Biochemist: The target is a DUF4123 domain-containing protein, with this sequence: MSQAYLLLDGALIDNLPSRLFELAGSTAFHALYQQTAYSTLVTVSPVLVPVVPNSPLAHTFTEEWRATAGIWLESEVDEAAVLQHLRSLIHARVEGDVRVFFRYYDPRITHLWLADLVPQQRDRLMGPIRLILLPESVHPGGLIRQENPEQPIAQYTDKPWLLLTPEQVDHLSAAKRQGLAQQLIEHCQQHFPQRLQGLEPAAQQQWTLACQRSAERHGYSAADQITRWANLHAALGDDFPNAADHAVYRQILDDKGASPAQRLDNLNTELHRQLLIDKDLSA

The starting minibinder is: SSLTVRISSRRIPRDRNGNRLLIVRIRTDEEVPIYYVRVPASRLDEIIDRVERLAARYDDAAELAAEAHRLFYREDNVDILDFESISADDDD

Predicted complex (target, then binder):
Amino acid sequence: MSQAYLLLDGALIDNLPSRLFELAGSTAFHALYQQTAYSTLVTVSPVLVPVVPNSPLAHTFTEEWRATAGIWLESEVDEAAVLQHLRSLIHARVEGDVRVFFRYYDPRITHLWLADLVPQQRDRLMGPIRLILLPESVHPGGLIRQENPEQPIAQYTDKPWLLLTPEQVDHLSAAKRQGLAQQLIEHCQQHFPQRLQGLEPAAQQQWTLACQRSAERHGYSAADQITRWANLHAALGDDFPNAADHAVYRQILDDKGASPAQRLDNLNTELHRQLLIDKDLSA
Amino acid sequence: SSLTVRISSRRIPRDRNGNRLLIVRIRTDEEVPIYYVRVPASRLDEIIDRVERLAARYDDAAELAAEAHRLFYREDNVDILDFESISADDDD
Repeated sequence: MSQAYLLLDGALIDNLPSRLFELAGSTAFHALYQQTAYSTLVTVSPVLVPVVPNSPLAHTFTEEWRATAGIWLESEVDEAAVLQHLRSLIHARVEGDVRVFFRYYDPRITHLWLADLVPQQRDRLMGPIRLILLPESVHPGGLIRQENPEQPIAQYTDKPWLLLTPEQVDHLSAAKRQGLAQQLIEHCQQHFPQRLQGLEPAAQQQWTLACQRSAERHGYSAADQITRWANLHAALGDDFPNAADHAVYRQILDDKGASPAQRLDNLNTELHRQLLIDKDLSA
Repeated sequence: SSLTVRISSRRIPRDRNGNRLLIVRIRTDEEVPIYYVRVPASRLDEIIDRVERLAARYDDAAELAAEAHRLFYREDNVDILDFESISADDDD
């Protein structure tokens, strides 16, 4: 007898407990950070909730959350065992004995984490989970199914049992970059359409990924900062800030008396000044 | 009132691009951890600036930690490894 669950991202879904009360009434749900070293973060925890097919909760998940903010799970064991295994995976160890949060409930990360594993390793990681449903656009075929259901159920401990290798970390990071790349494409279509004109979708994506790497090399990692950085590349060219006529921008970047945020403000002020001059000359 | 924060860092192995990586620990005066981040050294000033701005708005360490976690993951579109709340067993 299989039971369906949603594992929902409380950091991405505003007021998730209230939403669950509205959509599922008094159905119990479990914050995975509860009863762990991360209990002070319970308000942004991933949340496990049983789901009835074709319910209001199931419809809301399908329409609003399934692309980025959660996954659909099915299991044949009791809810407590499912909860314990899922709780055990909220953190991992990486190179240097560093403990990190592991957001395996982001469907893009779920795909990257599990899709290419040999069945024995995948099944062990899934533990009591028989089936994970993902969007077709994320995972071809739309599901990840356990082949051997007799797997141990892990228990949460403050020391993570899951190890992610440097190669796995690099592989998993691609999901985040591809998500931002789509946001940047939409932004540039609106504000710099000529930059993307004539480019195939894959070339547009490669350009946005290059913008992200450029921003990261200059110390900008926030999505709004990366977007503002991408404006500079869109307007000034892929050689920004290294072209000969970019000296004023390099002077702004070299100003160590300004904070990184202030330098970015100053770059955008100079860009706007240059764009206004160009409009005046082209009239 | 606002929270005062203490920030420390330690080196960890470089990423595959050769960037120097740091673990940055951010704690309140009450030694309550706000968060730990694994970052390239080039991002350290940005992270400090953002945390100090958030700390000025909160007088409760748990609320600051939750808001930092939410903002960091929602707005930064960062790697799976960028935020971590490490318990006392990572100290010393």

Structural biologist: Nothing here is measured in a lab; every structure and every effect is a computed prediction.

Biochemist: What do A66W in the binder's helix 2 and I80M in its strand 4 do?

Structural biologist: They are predicted to weaken binding. Binder A66 grazes target L41, T43 and V44, while I80 rests against target F102, I109 and L172. The variant cannot be placed reliably, so crowding by tryptophan is only a guess.

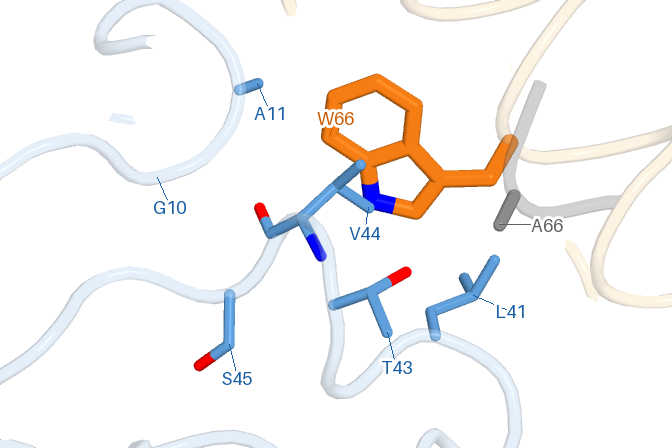
A66W on the earlier pose near target L41, T43 and V44, with the old side chain gray, the new one orange and target residues blue. Only one of the repeated predictions is pictured each time, with dashes for its possible hydrogen bonds; the description keeps to bonds found in a majority of the models.

Biochemist: And A66Y, R70Y and E84D?

Structural biologist: The modelled interaction gets weaker, again without a trustworthy pose. Binder R70, in helix 2, forms a salt bridge with target D14 and hydrogen-bonds to the target backbone at A11 and T43. Tyrosine lacks that charge, though added bulk at 66 or the shorter acid in strand 4 could also matter.

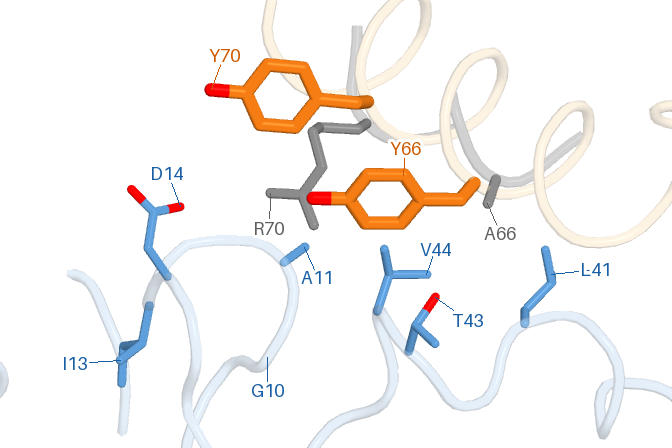
R70Y and A66Y near target A11, D14, T43 and V44.

Biochemist: What about E46S in helix 1 with E75L in helix 2?

Structural biologist: That pair is expected to reduce affinity. E46 only brushes target Q225 and P260, as E75 does target A222. The variant's placement is uncertain, and such light contacts don't explain the result.

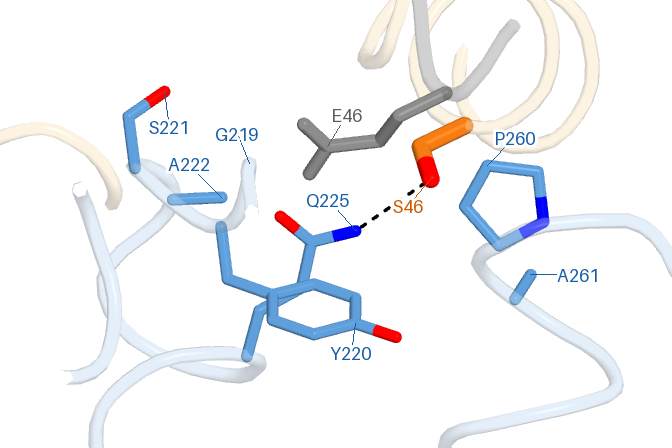
E46S near target Q225 and P260.

Biochemist: How about R70Y, Y73W and F83V?

Structural biologist: They are predicted to destabilize the complex, so the start remains the running best. R70 loses its charge, Y73 grows where it meets target R103, and F83 shrinks beside target F101. With no dependable pose, the new contacts are unknown.

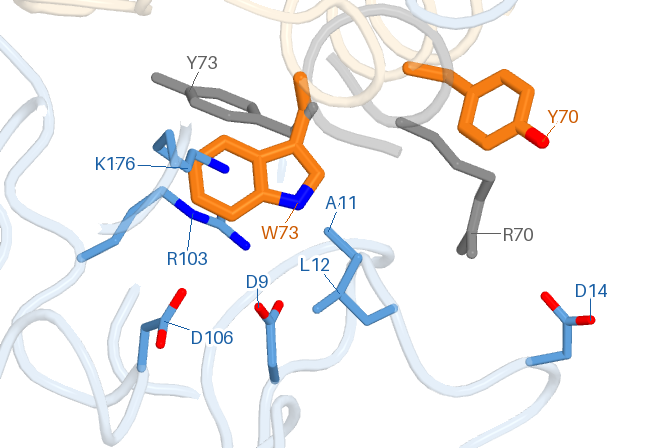
R70Y and Y73W on the earlier pose, near target D14 and R103.

Biochemist: What happens with H69V and D76L in helix 2, plus D82S in strand 4?

Structural biologist: The modelled interaction gets much stronger, making this the running best. H69 lies against target V44 and F101, whereas valine meets target L41 and V44, plausibly suiting that hydrophobic patch. L76 and S82 make only glancing contacts.

The binder also shifts. Its L81 gains a backbone-to-backbone hydrogen bond with target F101, I80 settles against that same residue, and D79 forms a salt bridge with target K176. Packing with target V169, D170 and L172 is lost. No single change can take the credit.

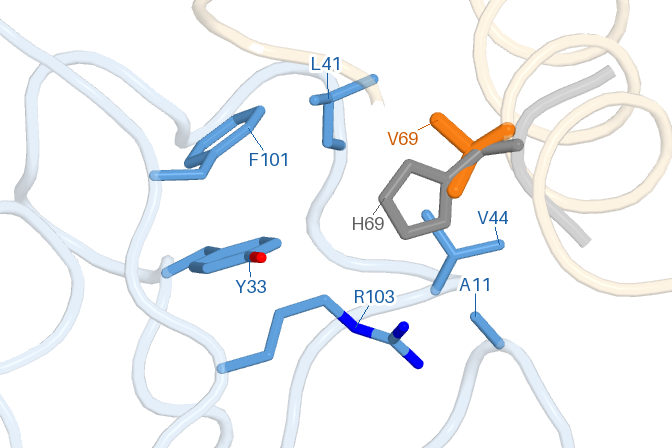
H69V near target L41, V44 and F101.

Biochemist: With those three carried forward, what do R43T and E84D do?

Structural biologist: They are predicted to impair binding. In helix 1, threonine still touches target S221 but loses arginine's hydrogen bond to it. D84 gains a salt bridge with target R99, yet binder D79 and I80 let go of target K176 and F101. Those losses may outweigh the new contacts.

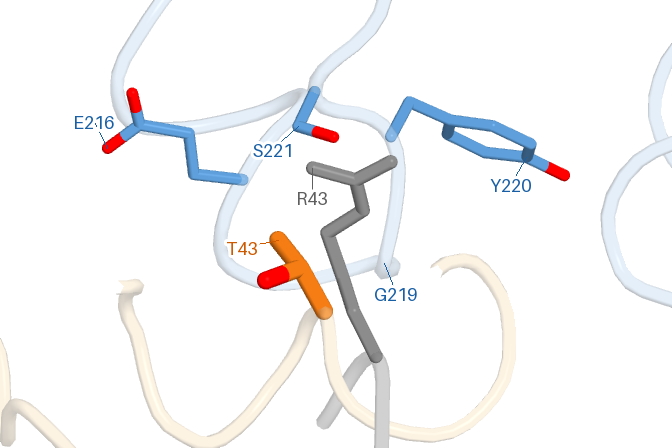
R43T near target G219 and S221.

Biochemist: And Y35R with R38F, both in strand 3?

Structural biologist: This design is expected to reduce affinity. Position 35 loses its packing against target L41, and position 38 trades a hydrogen bond to target S173 for contact with target V94 and V100. The pose shifts, separating binder I80 from target F101. Charged arginine probably suits the leucine less well than a ring does.

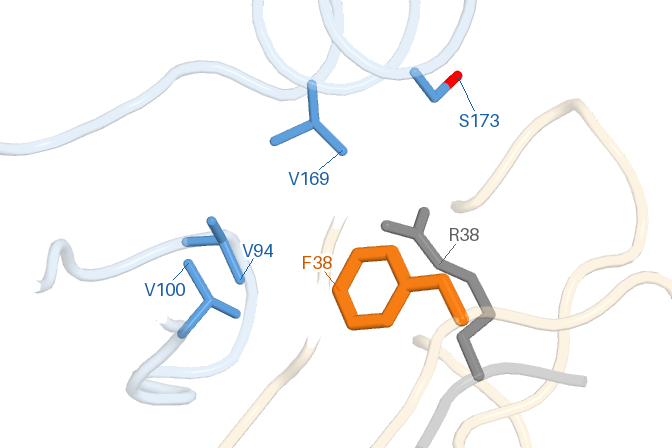
R38F near target V94, V100 and S173.

Biochemist: What if the changes stay aromatic, with Y35W and Y73F?

Structural biologist: The modelled interaction weakens. Binder F73 keeps target R103 and adds target A11 and F101, but W35 loses target L41, and I80 again leaves target F101. The larger ring may fit poorly at 35.

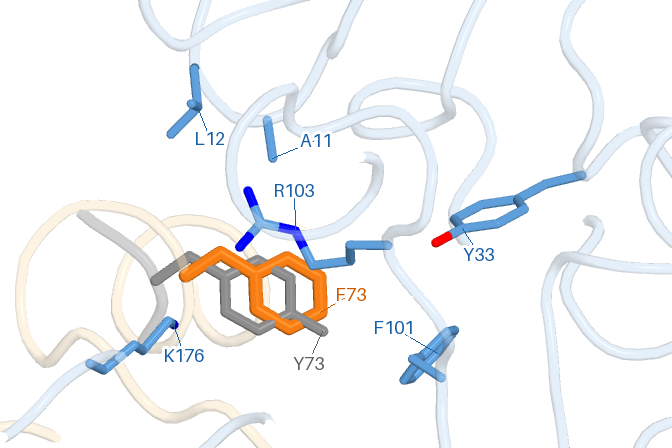
Y73F near target A11, F101 and R103.

Biochemist: How do L76Q and F83V fare?

Structural biologist: They are predicted to weaken binding, leaving the running best unchanged. Binder F83 spans target Y38, L41 and F101, while valine reaches only F101, suggesting that the ring's breadth matters. Q76 picks up target K176 and L180, but binder D79 loses its salt bridge to K176.

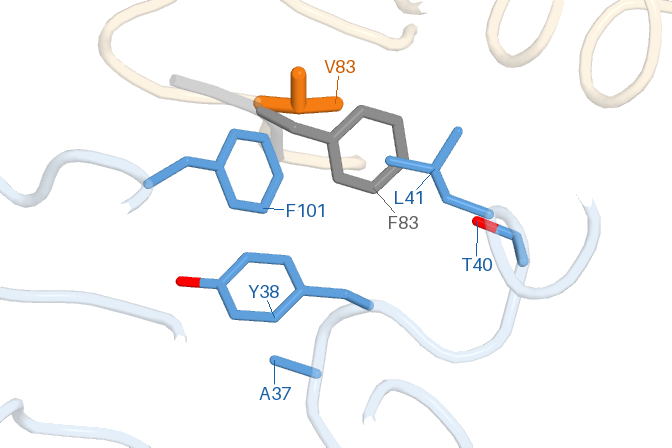
F83V near target Y38, L41 and F101.

Biochemist: What about Y35F with the loop change D59P?

Structural biologist: Together they are predicted to improve binding, and both join the running best. F35 sits against target L41 just as tyrosine does, and neither residue at 59 holds onto the target. Binder R70 even loses its hydrogen bond to the target's T43 backbone. Proline might stiffen the loop, but the contacts don't account for the gain.

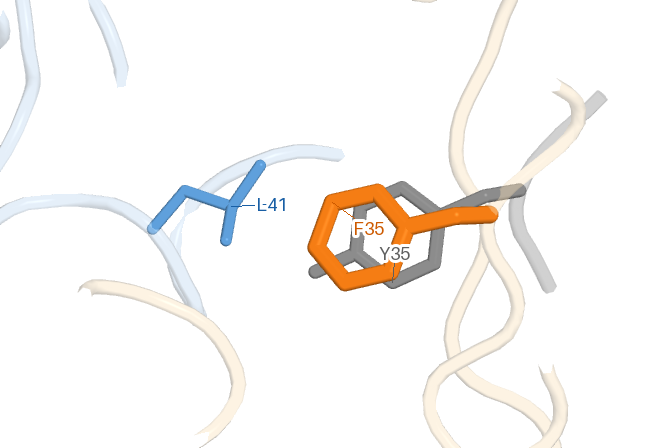
Y35F beside target L41.

Biochemist: And Y73N, E75Q and S82T?

Structural biologist: These are expected to reduce affinity sharply. N73 still touches target R103, Q75 gives up faint contacts with target A222 and A223, and T82 meets target V100. Binder F35 also loses target L41. That loss and the missing ring at 73 are plausible causes, though neither is isolated.

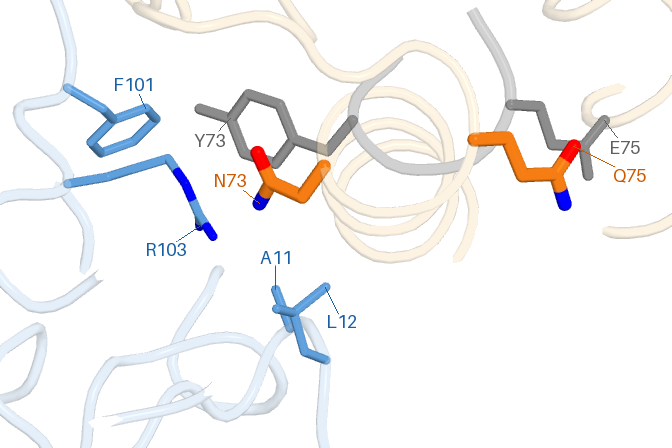
Y73N and E75Q with target A11, L12, F101 and R103.

Biochemist: What comes of F35Y, A66G and L81F?

Structural biologist: The modelled interaction gets far weaker. F81 keeps the backbone bond to target F101 and adds packing with target V94 and V100, while Y35 now only skims target L41. Position 66 stays in light contact. Glycine may loosen helix 2, but the contacts alone don't explain so large a drop.

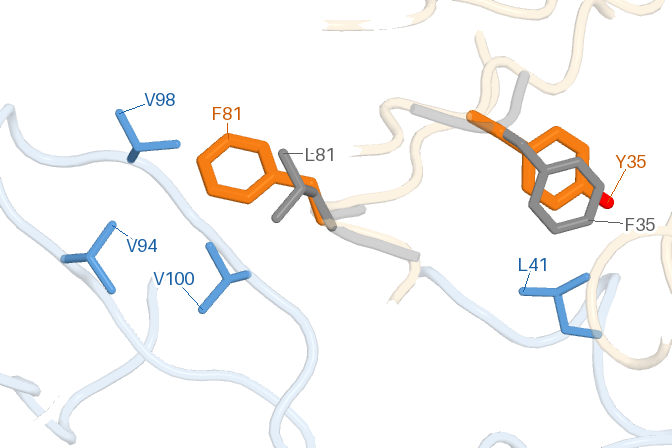
L81F and F35Y near target L41, V94 and V100.

Biochemist: How about R20M, E46D and N77F?

Structural biologist: They are predicted to destabilize the complex, so the running best stands. F77, in a loop, leans on target K176 more than asparagine does, and position 20 in strand 2 has no lasting contact either way. D46 loses glutamate's hydrogen bond to target Q225, perhaps because it is shorter.

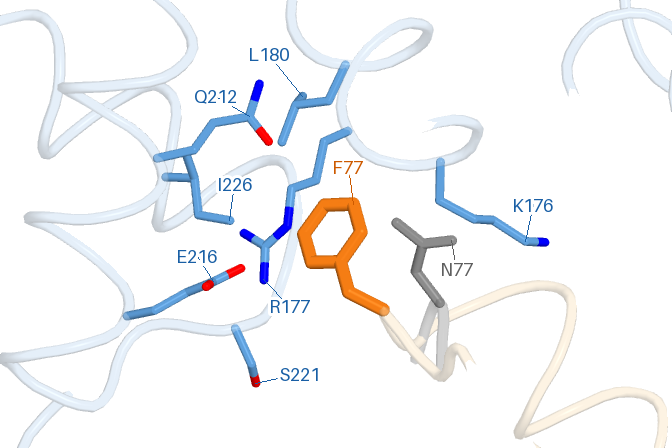
N77F near target K176.

Biochemist: What do P33H and V69Y do?

Structural biologist: They are predicted to strengthen binding, and both are kept. Y69 retains target L41 and V44, adds target A11 and F101, and hydrogen-bonds to target Y33 and R103. Tyrosine seems to combine hydrophobic coverage with a polar reach that neither histidine nor valine shows here.

Binder H33, in strand 3, sits more firmly against target T40 than proline does and may share the credit. As the pose shifts, binder Y73 gains target D9 and L12, R70 regains the target's T43 backbone, and R43 leaves target S221.

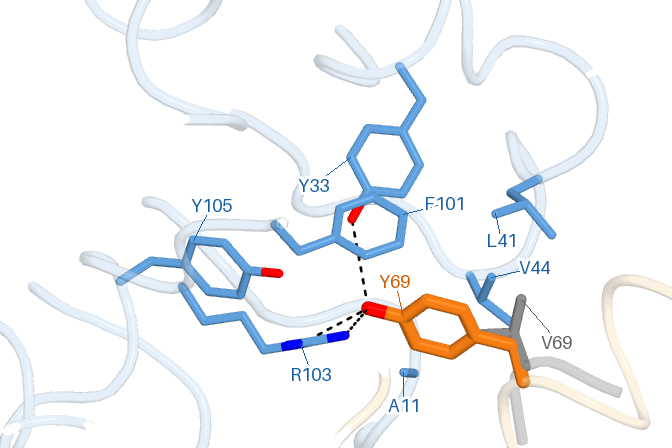
V69Y near target A11, Y33, L41, V44, F101 and R103.

Biochemist: Which design ranks highest overall?

Structural biologist: That one, which is predicted to bind far more strongly than the start. It carries P33H, Y35F, D59P, H69Y, D76L and D82S: SSLTVRISSRRIPRDRNGNRLLIVRIRTDEEVHIFYVRVPASRLDEIIDRVERLAARYPDAAELAAEAYRLFYRELNVDILSFESISADDDD

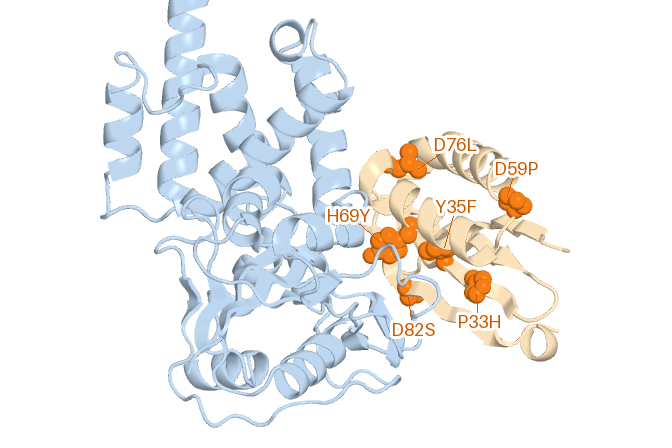
The final complex, with the target pale blue, the binder pale orange and side chains that differ from the start as orange spheres.

Biochemist: So what does this target want from a binder?

Structural biologist: The predictions favor an interface carried by helix 2 and strand 4. On the helix, they favor tyrosine at 69 for the target's L41, V44 and F101 patch and its polar rim, tyrosine at 73 for target D9 and R103, and arginines at 70 and 74 for target D14.

On the strand, they favor a hydrophobic residue at 80, a backbone at 81 paired with target F101, and phenylalanine at 83 across target Y38, L41 and F101. Binder R38 and D79 supply hydrogen bonds to target S173, H33 covers target T40, and phenylalanine fares best at 35.

They disfavor large rings or glycine at 66, losing the charge at 70, shrinking 73 or 83, and arginine or tryptophan at 35. Because the changes come in groups, each preference remains an inference.